The target is small ribosomal subunit protein uS11 from Phytoplasma mali.

Target sequence: MFMIKKKKNKNKFKKNINLGIAHIHTTFNNTILTITDLQGNTITWSSAGSLGFKGSRKSTPFAAQIASSTAAKAALEHGMLKVEVFIKGPGAGREASIRSLQASGLEITSIRDVTTVPHNGCRPPKRPRG

Starting nanobody, numbered sequentially along its chain: QVQLQESGGGLVQPGSSLRLSCAASGFDFEDAFMHWVRQAPGKGPEWVSSIDWALGITNYATSVKGRFSISRDNPSKTLYLQMNSLRPEDSAVYYCARGVPGGAFGSVDGVDYRGQGTQVTVSS

In silico complex, binder last:
Amino acid sequence: MFMIKKKKNKNKFKKNINLGIAHIHTTFNNTILTITDLQGNTITWSSAGSLGFKGSRKSTPFAAQIASSTAAKAALEHGMLKVEVFIKGPGAGREASIRSLQASGLEITSIRDVTTVPHNGCRPPKRPRG
Amino acid sequence: QVQLQESGGGLVQPGSSLRLSCAASGFDFEDAFMHWVRQAPGKGPEWVSSIDWALGITNYATSVKGRFSISRDNPSKTLYLQMNSLRPEDSAVYYCARGVPGGAFGSVDGVDYRGQGTQVTVSS
Repeated sequence: MFMIKKKKNKNKFKKNINLGIAHIHTTFNNTILTITDLQGNTITWSSAGSLGFKGSRKSTPFAAQIASSTAAKAALEHGMLKVEVFIKGPGAGREASIRSLQASGLEITSIRDVTTVPHNGCRPPKRPRG
Repeated sequence: QVQLQESGGGLVQPGSSLRLSCAASGFDFEDAFMHWVRQAPGKGPEWVSSIDWALGITNYATSVKGRFSISRDNPSKTLYLQMNSLRPEDSAVYYCARGVPGGAFGSVDGVDYRGQGTQVTVSS
């Protein structure tokens, strides 16, 4: 068991965090994961760049896999078992990120593309005609 | 080498506002979660706020939520904290800090570097 030495926080009340949200943002230059509880409070995070991938390697499926497993393992240490996946952006690491979360031991309960959230609409933009 | 330099502190009256800045160098600022941490005299460090680099997700300690606003400008490698409706209990040295990937969130254990700090004193 891995205990954080300075986790004695008197205003922290133990909460059930078995279900959370994995926010995956894939861009041309990076893959970024933030794992939150259902209220949006961040539990942990990772990115390809923060793990040492540089330049174009930050946007590869392999970098996405490593970033996702890092975040997933930290979430599991907090007692998280299940995540809803909110994925944003067109990067090459979309599928690799999702598969890596599952391979690391998190159960994925749903997957949603949240690339655009206008007040009046939830759809992605229409494909342009050729 | 990692360097973080805070500025913008001062002595103000209750109800006033201040804006803190933190200039960062020596690391890829845009790849890191950034945090504000404060330490009042005789107390341990207290996490205040955090911001991600891409998704705009911000987090605040309950004691400052609704009054403080964290932001960042990645091209200038600068982190900010807008502090409104300041109270005497907000008096502390405020530190800019870099987050640890995969680290615990909402505590000082999730940061690996901090600057020298800037003093904020709120008194009548």

Every structure here is computed, and every verdict on binding is a prediction drawn from a modelled interface, with nothing measured.

With the starting nanobody as the reference, what does G99Y in CDR3 do? The modelled interaction gets weaker. A large aromatic side chain replaces a flexible glycine, but neither version settles reliably on the target, so contacts cannot explain the decline.

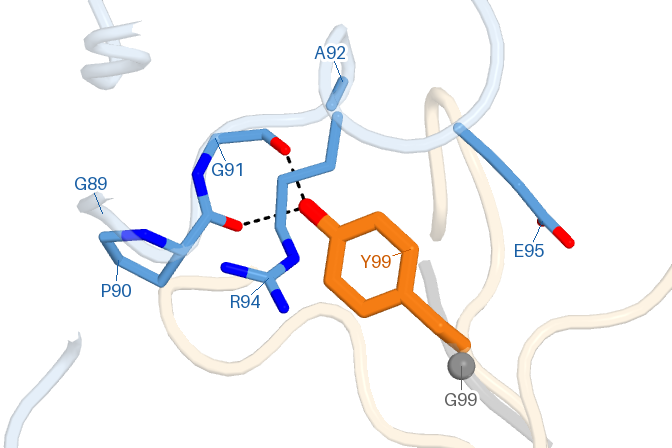
G99Y is shown near target Pro90, Arg94 and Glu95, with the old binder laid onto the new pose, the old residue in gray, the new in orange and the target's in blue. The close-ups each come from a single predicted structure, whose polar contacts are dashed; the text counts only contacts that most of the models share.

How does G99I fare at the same position? It is computed to be unfavorable. The binder's placement is still uncertain, and all that can be said is that neither a branched aliphatic side chain nor an aromatic one improves on Gly99 in this background.

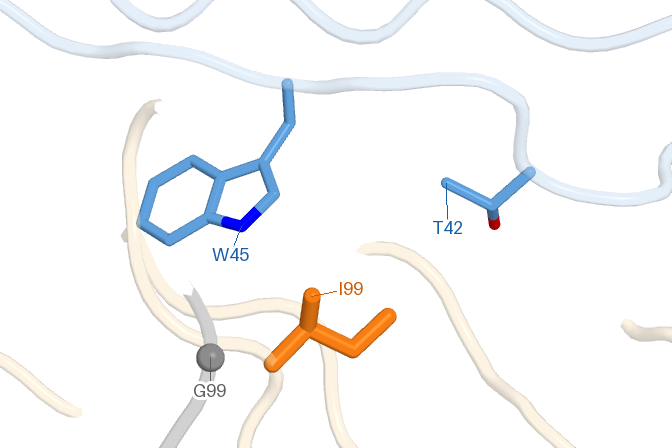
G99I is shown with target Thr42 and Trp45.

What follows from G102S, further along CDR3? The modelled interaction weakens. Serine adds a small polar group and limits the backbone's freedom, but without a dependable pose there is no telling whether either matters.

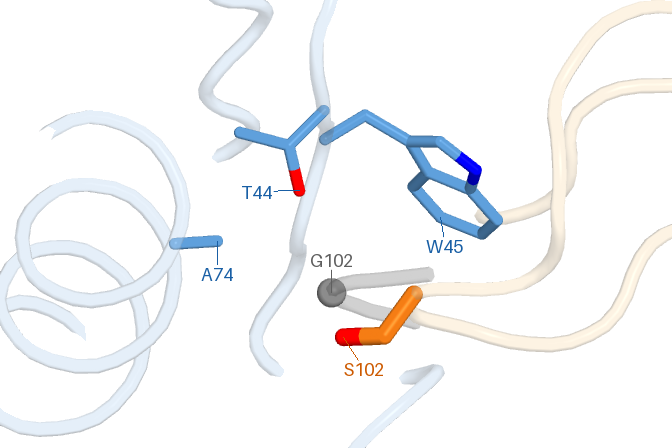
G102S is shown with target Thr44, Trp45 and Ala74.

What about L55I + G103N, in CDR2 and CDR3? The pair is computed to be unfavorable. One substitution moves a hydrophobic branch nearer the backbone and the other adds an amide, but no trustworthy contacts emerge and their effects cannot be separated.

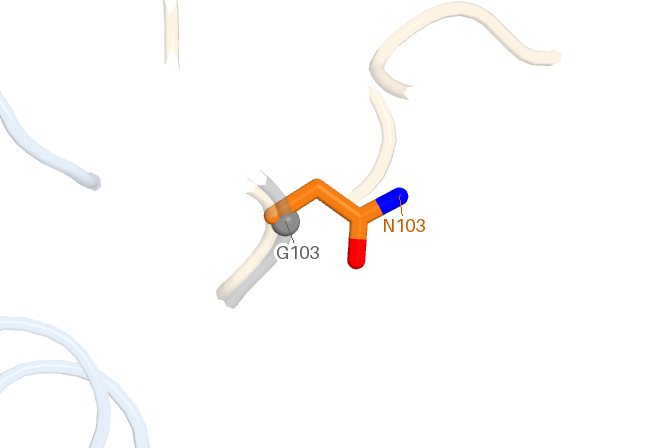
G103N is shown with no target residue close enough to draw.

How does the design respond to P101W in CDR3? Its modelled interaction gets weaker, and the starting sequence remains the reference. A bulky indole replaces proline's compact, stiffening ring, though the pose is too uncertain to supply a reason.

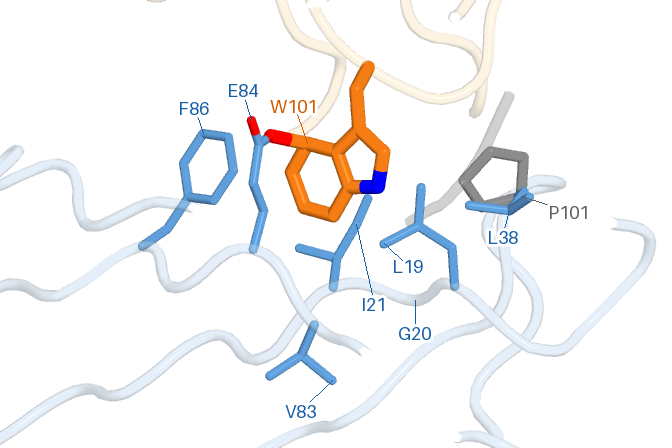
P101W is shown near target Leu19, Ile21 and Phe86, with the old binder laid onto the new pose.

What does A32F do in CDR1? The modelled interaction gets much stronger, and this variant becomes the reference. The binder now has a well-defined pose, with Phe32 resting against target Trp45, on a strand, and Ser50, in a helix. The phenyl ring probably fills space between them that alanine's methyl group cannot reach, giving the tryptophan an aromatic partner.

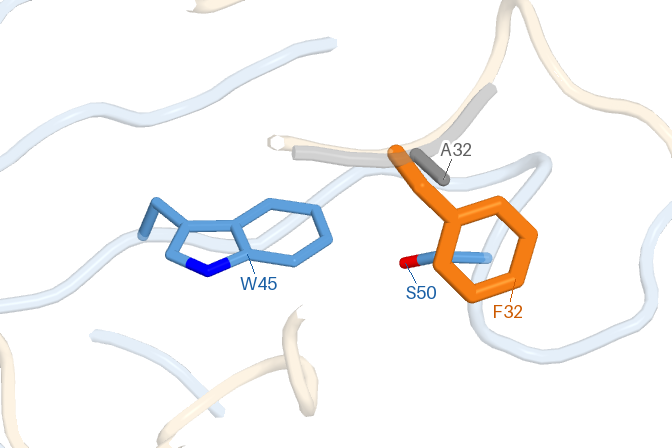
A32F is shown with target Trp45 and Ser50.

What comes of F32L + G103T? The combination is computed to be highly unfavorable and is dropped. In the reference, Phe32 meets target Trp45 and Ser50, while the Gly103 backbone hydrogen-bonds to target Thr44. With both replaced, the binder loses its defined placement. Leucine may be a poor stand-in for a flat ring, but threonine could also disturb CDR3, and this trial cannot divide the blame.

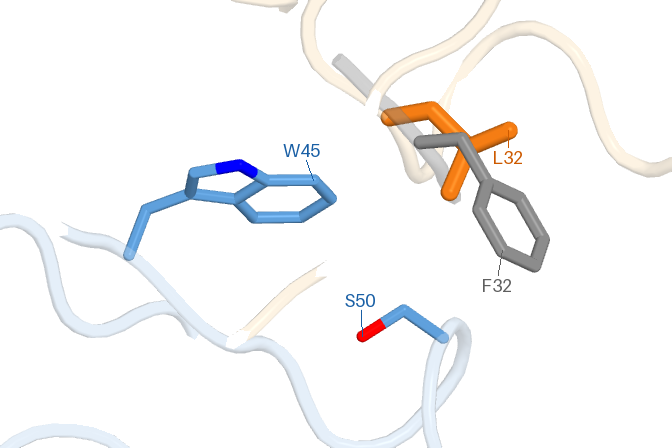
F32L is shown with target Trp45 and Ser50.

How does F105V in CDR3 compare with the reference? It strengthens the modelled interaction and is carried forward. Phe105 lies against target Thr42, Ile43 and Trp45. Valine gives up the tryptophan but keeps the other two, along with a main-chain hydrogen bond to Ile43. The pose shifts, and binder Trp53 comes to rest on target His25. The smaller side chain plausibly lets the binder seat better along the strand.

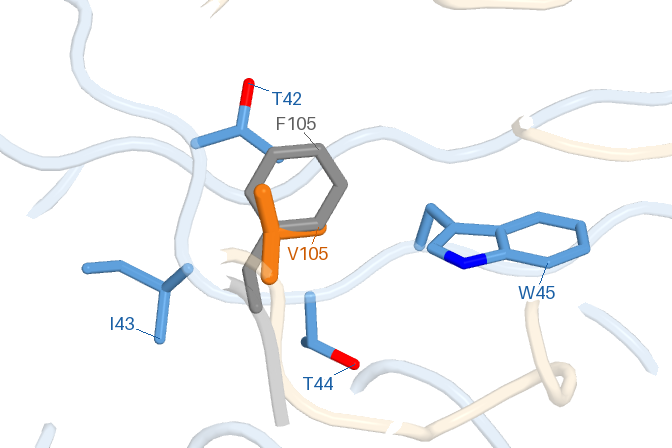
F105V is shown with target Thr42, Ile43, Thr44 and Trp45.

What happens with V105Y? The modelled interaction gets far weaker, so Val105 stays. Tyrosine still contacts target Thr42 and Ile43, but the main-chain hydrogen bond to Ile43 disappears, as does a salt bridge between binder Asp28 and target Lys54. The long phenolic side chain seems to push the loop out of alignment, with effects that reach CDR1.

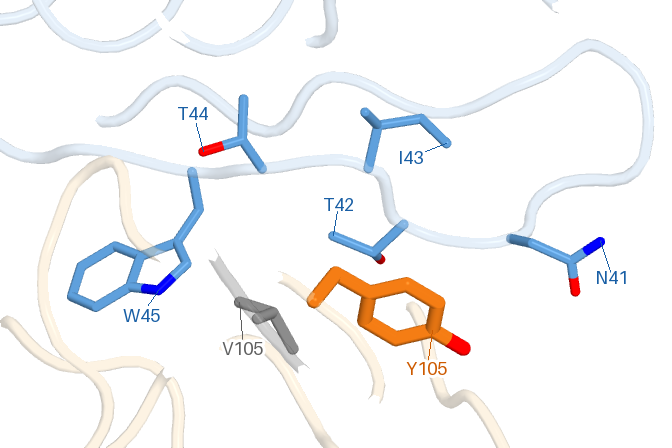
V105Y is shown with the target stretch from Asn41 to Trp45.

What is the effect of I57S in CDR2? The modelled interaction is about the same, and the reference keeps Ile57. Isoleucine sits against target Thr34, whereas serine only grazes Thr42. The Thr34 contact apparently contributes little, a reminder that a side chain can touch the target without holding the complex together.

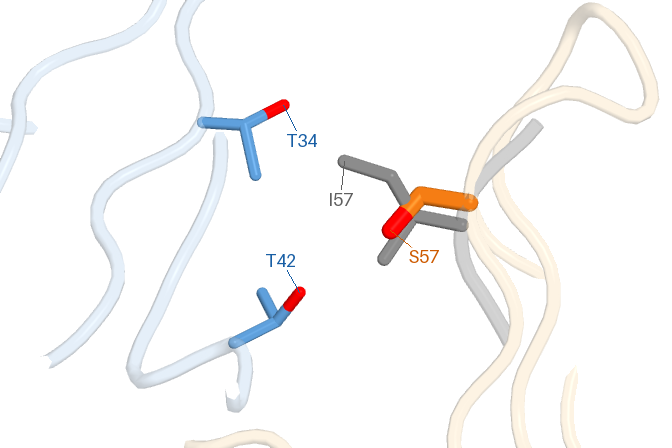
I57S is shown with target Thr34 and Thr42.

How does V100R + A104I, both in CDR3, turn out? The pair is computed to be favorable, and both substitutions enter the reference. Ala104 only brushes target Ile43, Thr44 and His78, while isoleucine makes firm contact with His78 on its helix. The Val100 backbone hydrogen-bonds to target Trp45, which Arg100 merely skims. Better packing at position 104 is the likelier source of the gain, although neither substitution is tested alone.

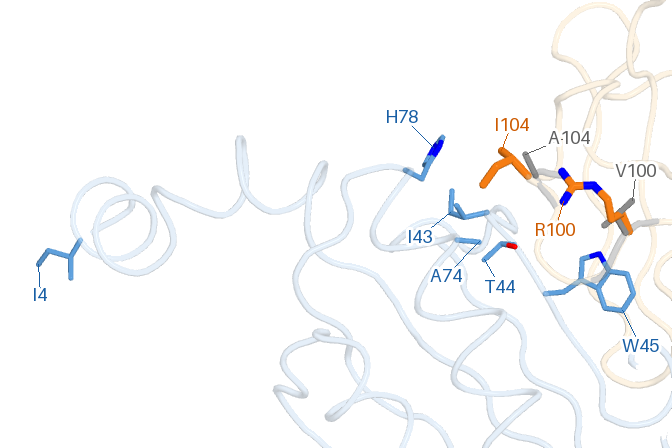
V100R + A104I is shown with target residues including Trp45, Ala74 and His78.

What results from W53T + V105I, in CDR2 and CDR3? The modelled interaction gets stronger, making this the new reference. Trp53 lies against target His25 and Ile32, whereas threonine finds no lasting partner. Ile105 preserves valine's contacts with target Thr42 and Ile43, including the main-chain hydrogen bond. Its extra carbon may fill that site better, or removing the indole may ease the fit, but the contacts do not settle it.

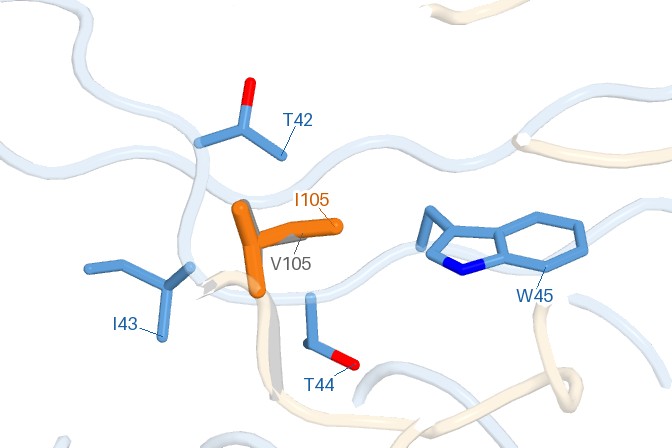
V105I is shown with target Thr42, Ile43, Thr44 and Trp45.

What does D31S do in CDR1? It leaves the modelled interaction essentially unchanged, and Asp31 is retained. Both residues hydrogen-bond to target Asn30, bond through their backbone to Ser47 and lie against Gly49. Only the salt bridge to target Lys58 is lost. That charge pair seems to add little, perhaps because the cost of shedding water offsets its attraction.

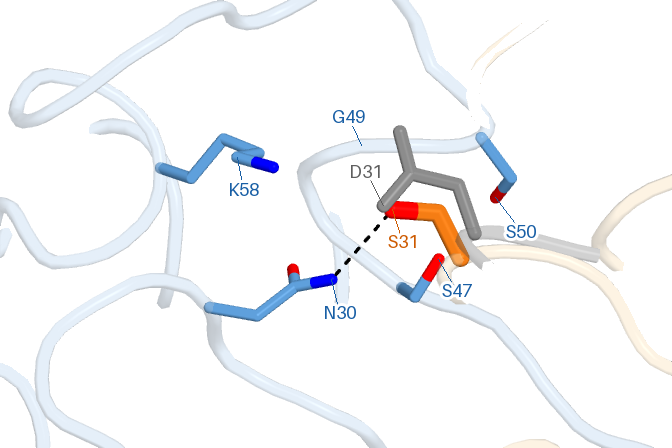
D31S is shown with target Asn30, Ser47, Gly49, Ser50 and Lys58.

How does L55D + G103Y fare? It is computed to be roughly neutral and is not carried forward. Leu55 has only a glancing contact with target His25, and aspartate has no steady one. Tyr103 keeps glycine's backbone hydrogen bond to target Thr44, so this position can accommodate a large side chain. Elsewhere, binder Phe33 gains contact with target Thr34, and binder Asn59 meets target Asn41 and hydrogen-bonds to the Thr42 backbone. However, binder Gly102 loses its bond to Thr44, and the gains and losses may cancel.

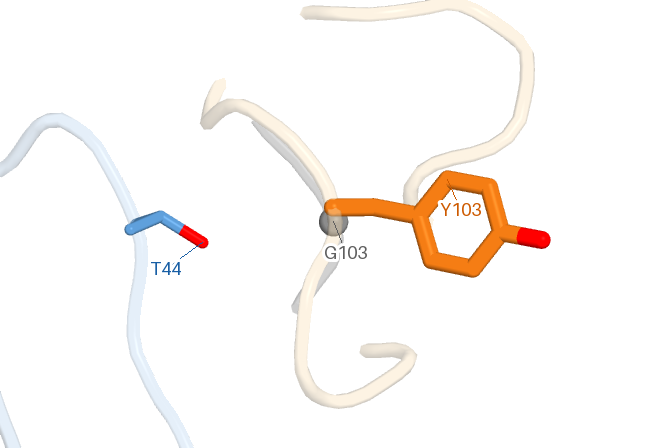
G103Y is shown with target Thr44.

What follows from N59L in CDR2? The modelled interaction holds about level, so the reference stands. Asparagine scarcely reaches target Thr42, while leucine settles against both Asn41 and Thr42. These polar residues probably offer a hydrophobic side chain little reward for covering them.

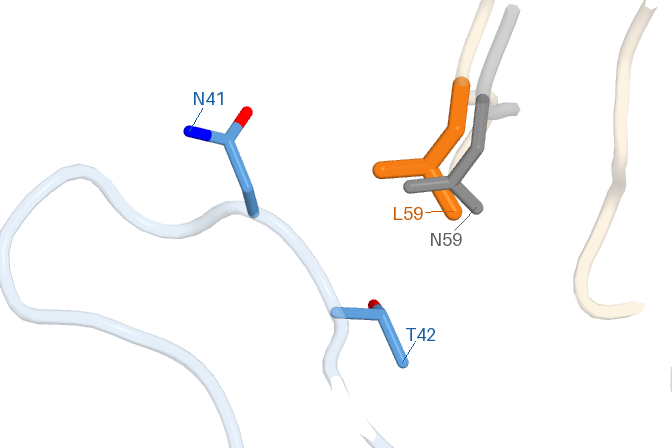
N59L is shown with target Asn41 and Thr42.

What happens with G102H in CDR3? The modelled interaction becomes much weaker, and Gly102 is kept. Histidine retains glycine's backbone hydrogen bonds to target Thr44 and Trp45 and adds contact with Thr70, but neighboring binder Pro101 loses its contact with target Ser46. A side chain wedged toward the Thr70 helix may lever the loop out of its close fit with the strand.

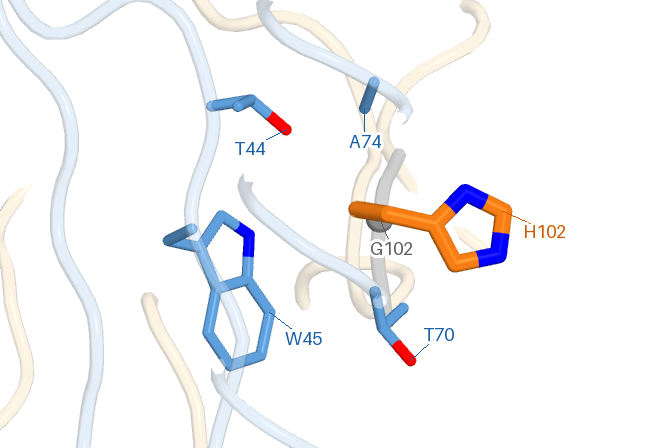
G102H is shown with target Thr44, Trp45, Thr70 and Ala74.

How does G102M compare with the reference? It is computed to be strongly unfavorable and is set aside. The backbone bonds to target Thr44 and Trp45 persist, and methionine reaches target Thr70 and Ala74. Binder Phe33 and Thr53 also gain contacts, with target Thr34 and Ile32 respectively. These additions do not explain the loss. Since serine, histidine and methionine all fall short of glycine, the position probably needs its minimal size or its backbone freedom.

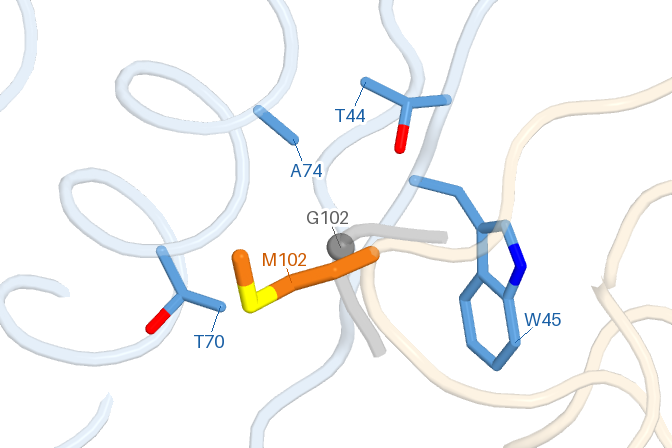
G102M is shown with target Thr44, Trp45, Thr70 and Ala74.

The highest-ranked variant differs from the start by A32F + W53T + V100R + A104I + F105I. Its predicted pose is well defined, and its modelled interaction is far stronger than that of the starting nanobody.

Its sequence: QVQLQESGGGLVQPGSSLRLSCAASGFDFEDFFMHWVRQAPGKGPEWVSSIDTALGITNYATSVKGRFSISRDNPSKTLYLQMNSLRPEDSAVYYCARGRPGGIIGSVDGVDYRGQGTQVTVSS

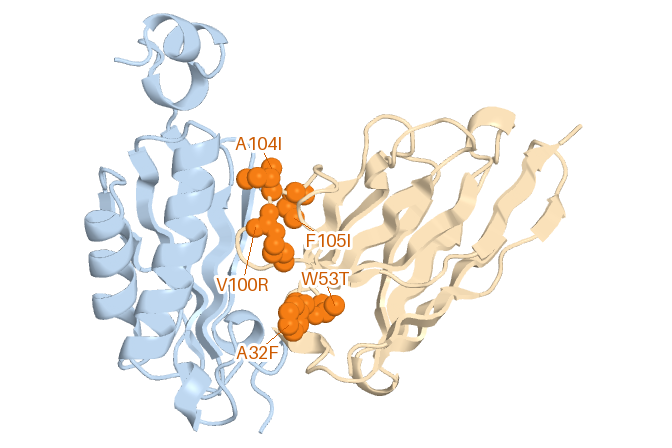
The whole final complex is shown with the target in pale blue, the binder in pale orange and the side chains that differ from the start as orange spheres.

The predictions favor a binder that lays its CDR3 backbone along the target strand around Ile43, Thr44 and Trp45. Binder Gly102 hydrogen-bonds to Thr44 and Trp45, Gly103 to Thr44, and Ile105 to Ile43. Glycine is preferred at 102, while 103 tolerates tyrosine in at least one combination. Position 105 does best with a beta-branched aliphatic residue, valine or isoleucine. Binder Pro101 covers target Trp45, Ser46, Ser50 and Leu51, and binder Ile104, favored together with Arg100, offers a hydrophobic surface to target Ala74 and His78.

In CDR1, the predictions favor an aromatic ring at position 32 against target Trp45 and Ser50, with binder Phe33 alongside on target Thr42 and Trp45. Binder Asp28 and Asp31 pair with target Lys58, though a small, neutral hydrogen-bonding residue serves about as well at 31. The CDR2 positions 53, 55, 57 and 59 appear more forgiving. The changes to avoid are side chains at 102, aromatic bulk at 105 and, probably, loss of the ring at 32. For this target, predicted binding appears to depend more on an undisturbed fit along the strand than on extra contacts.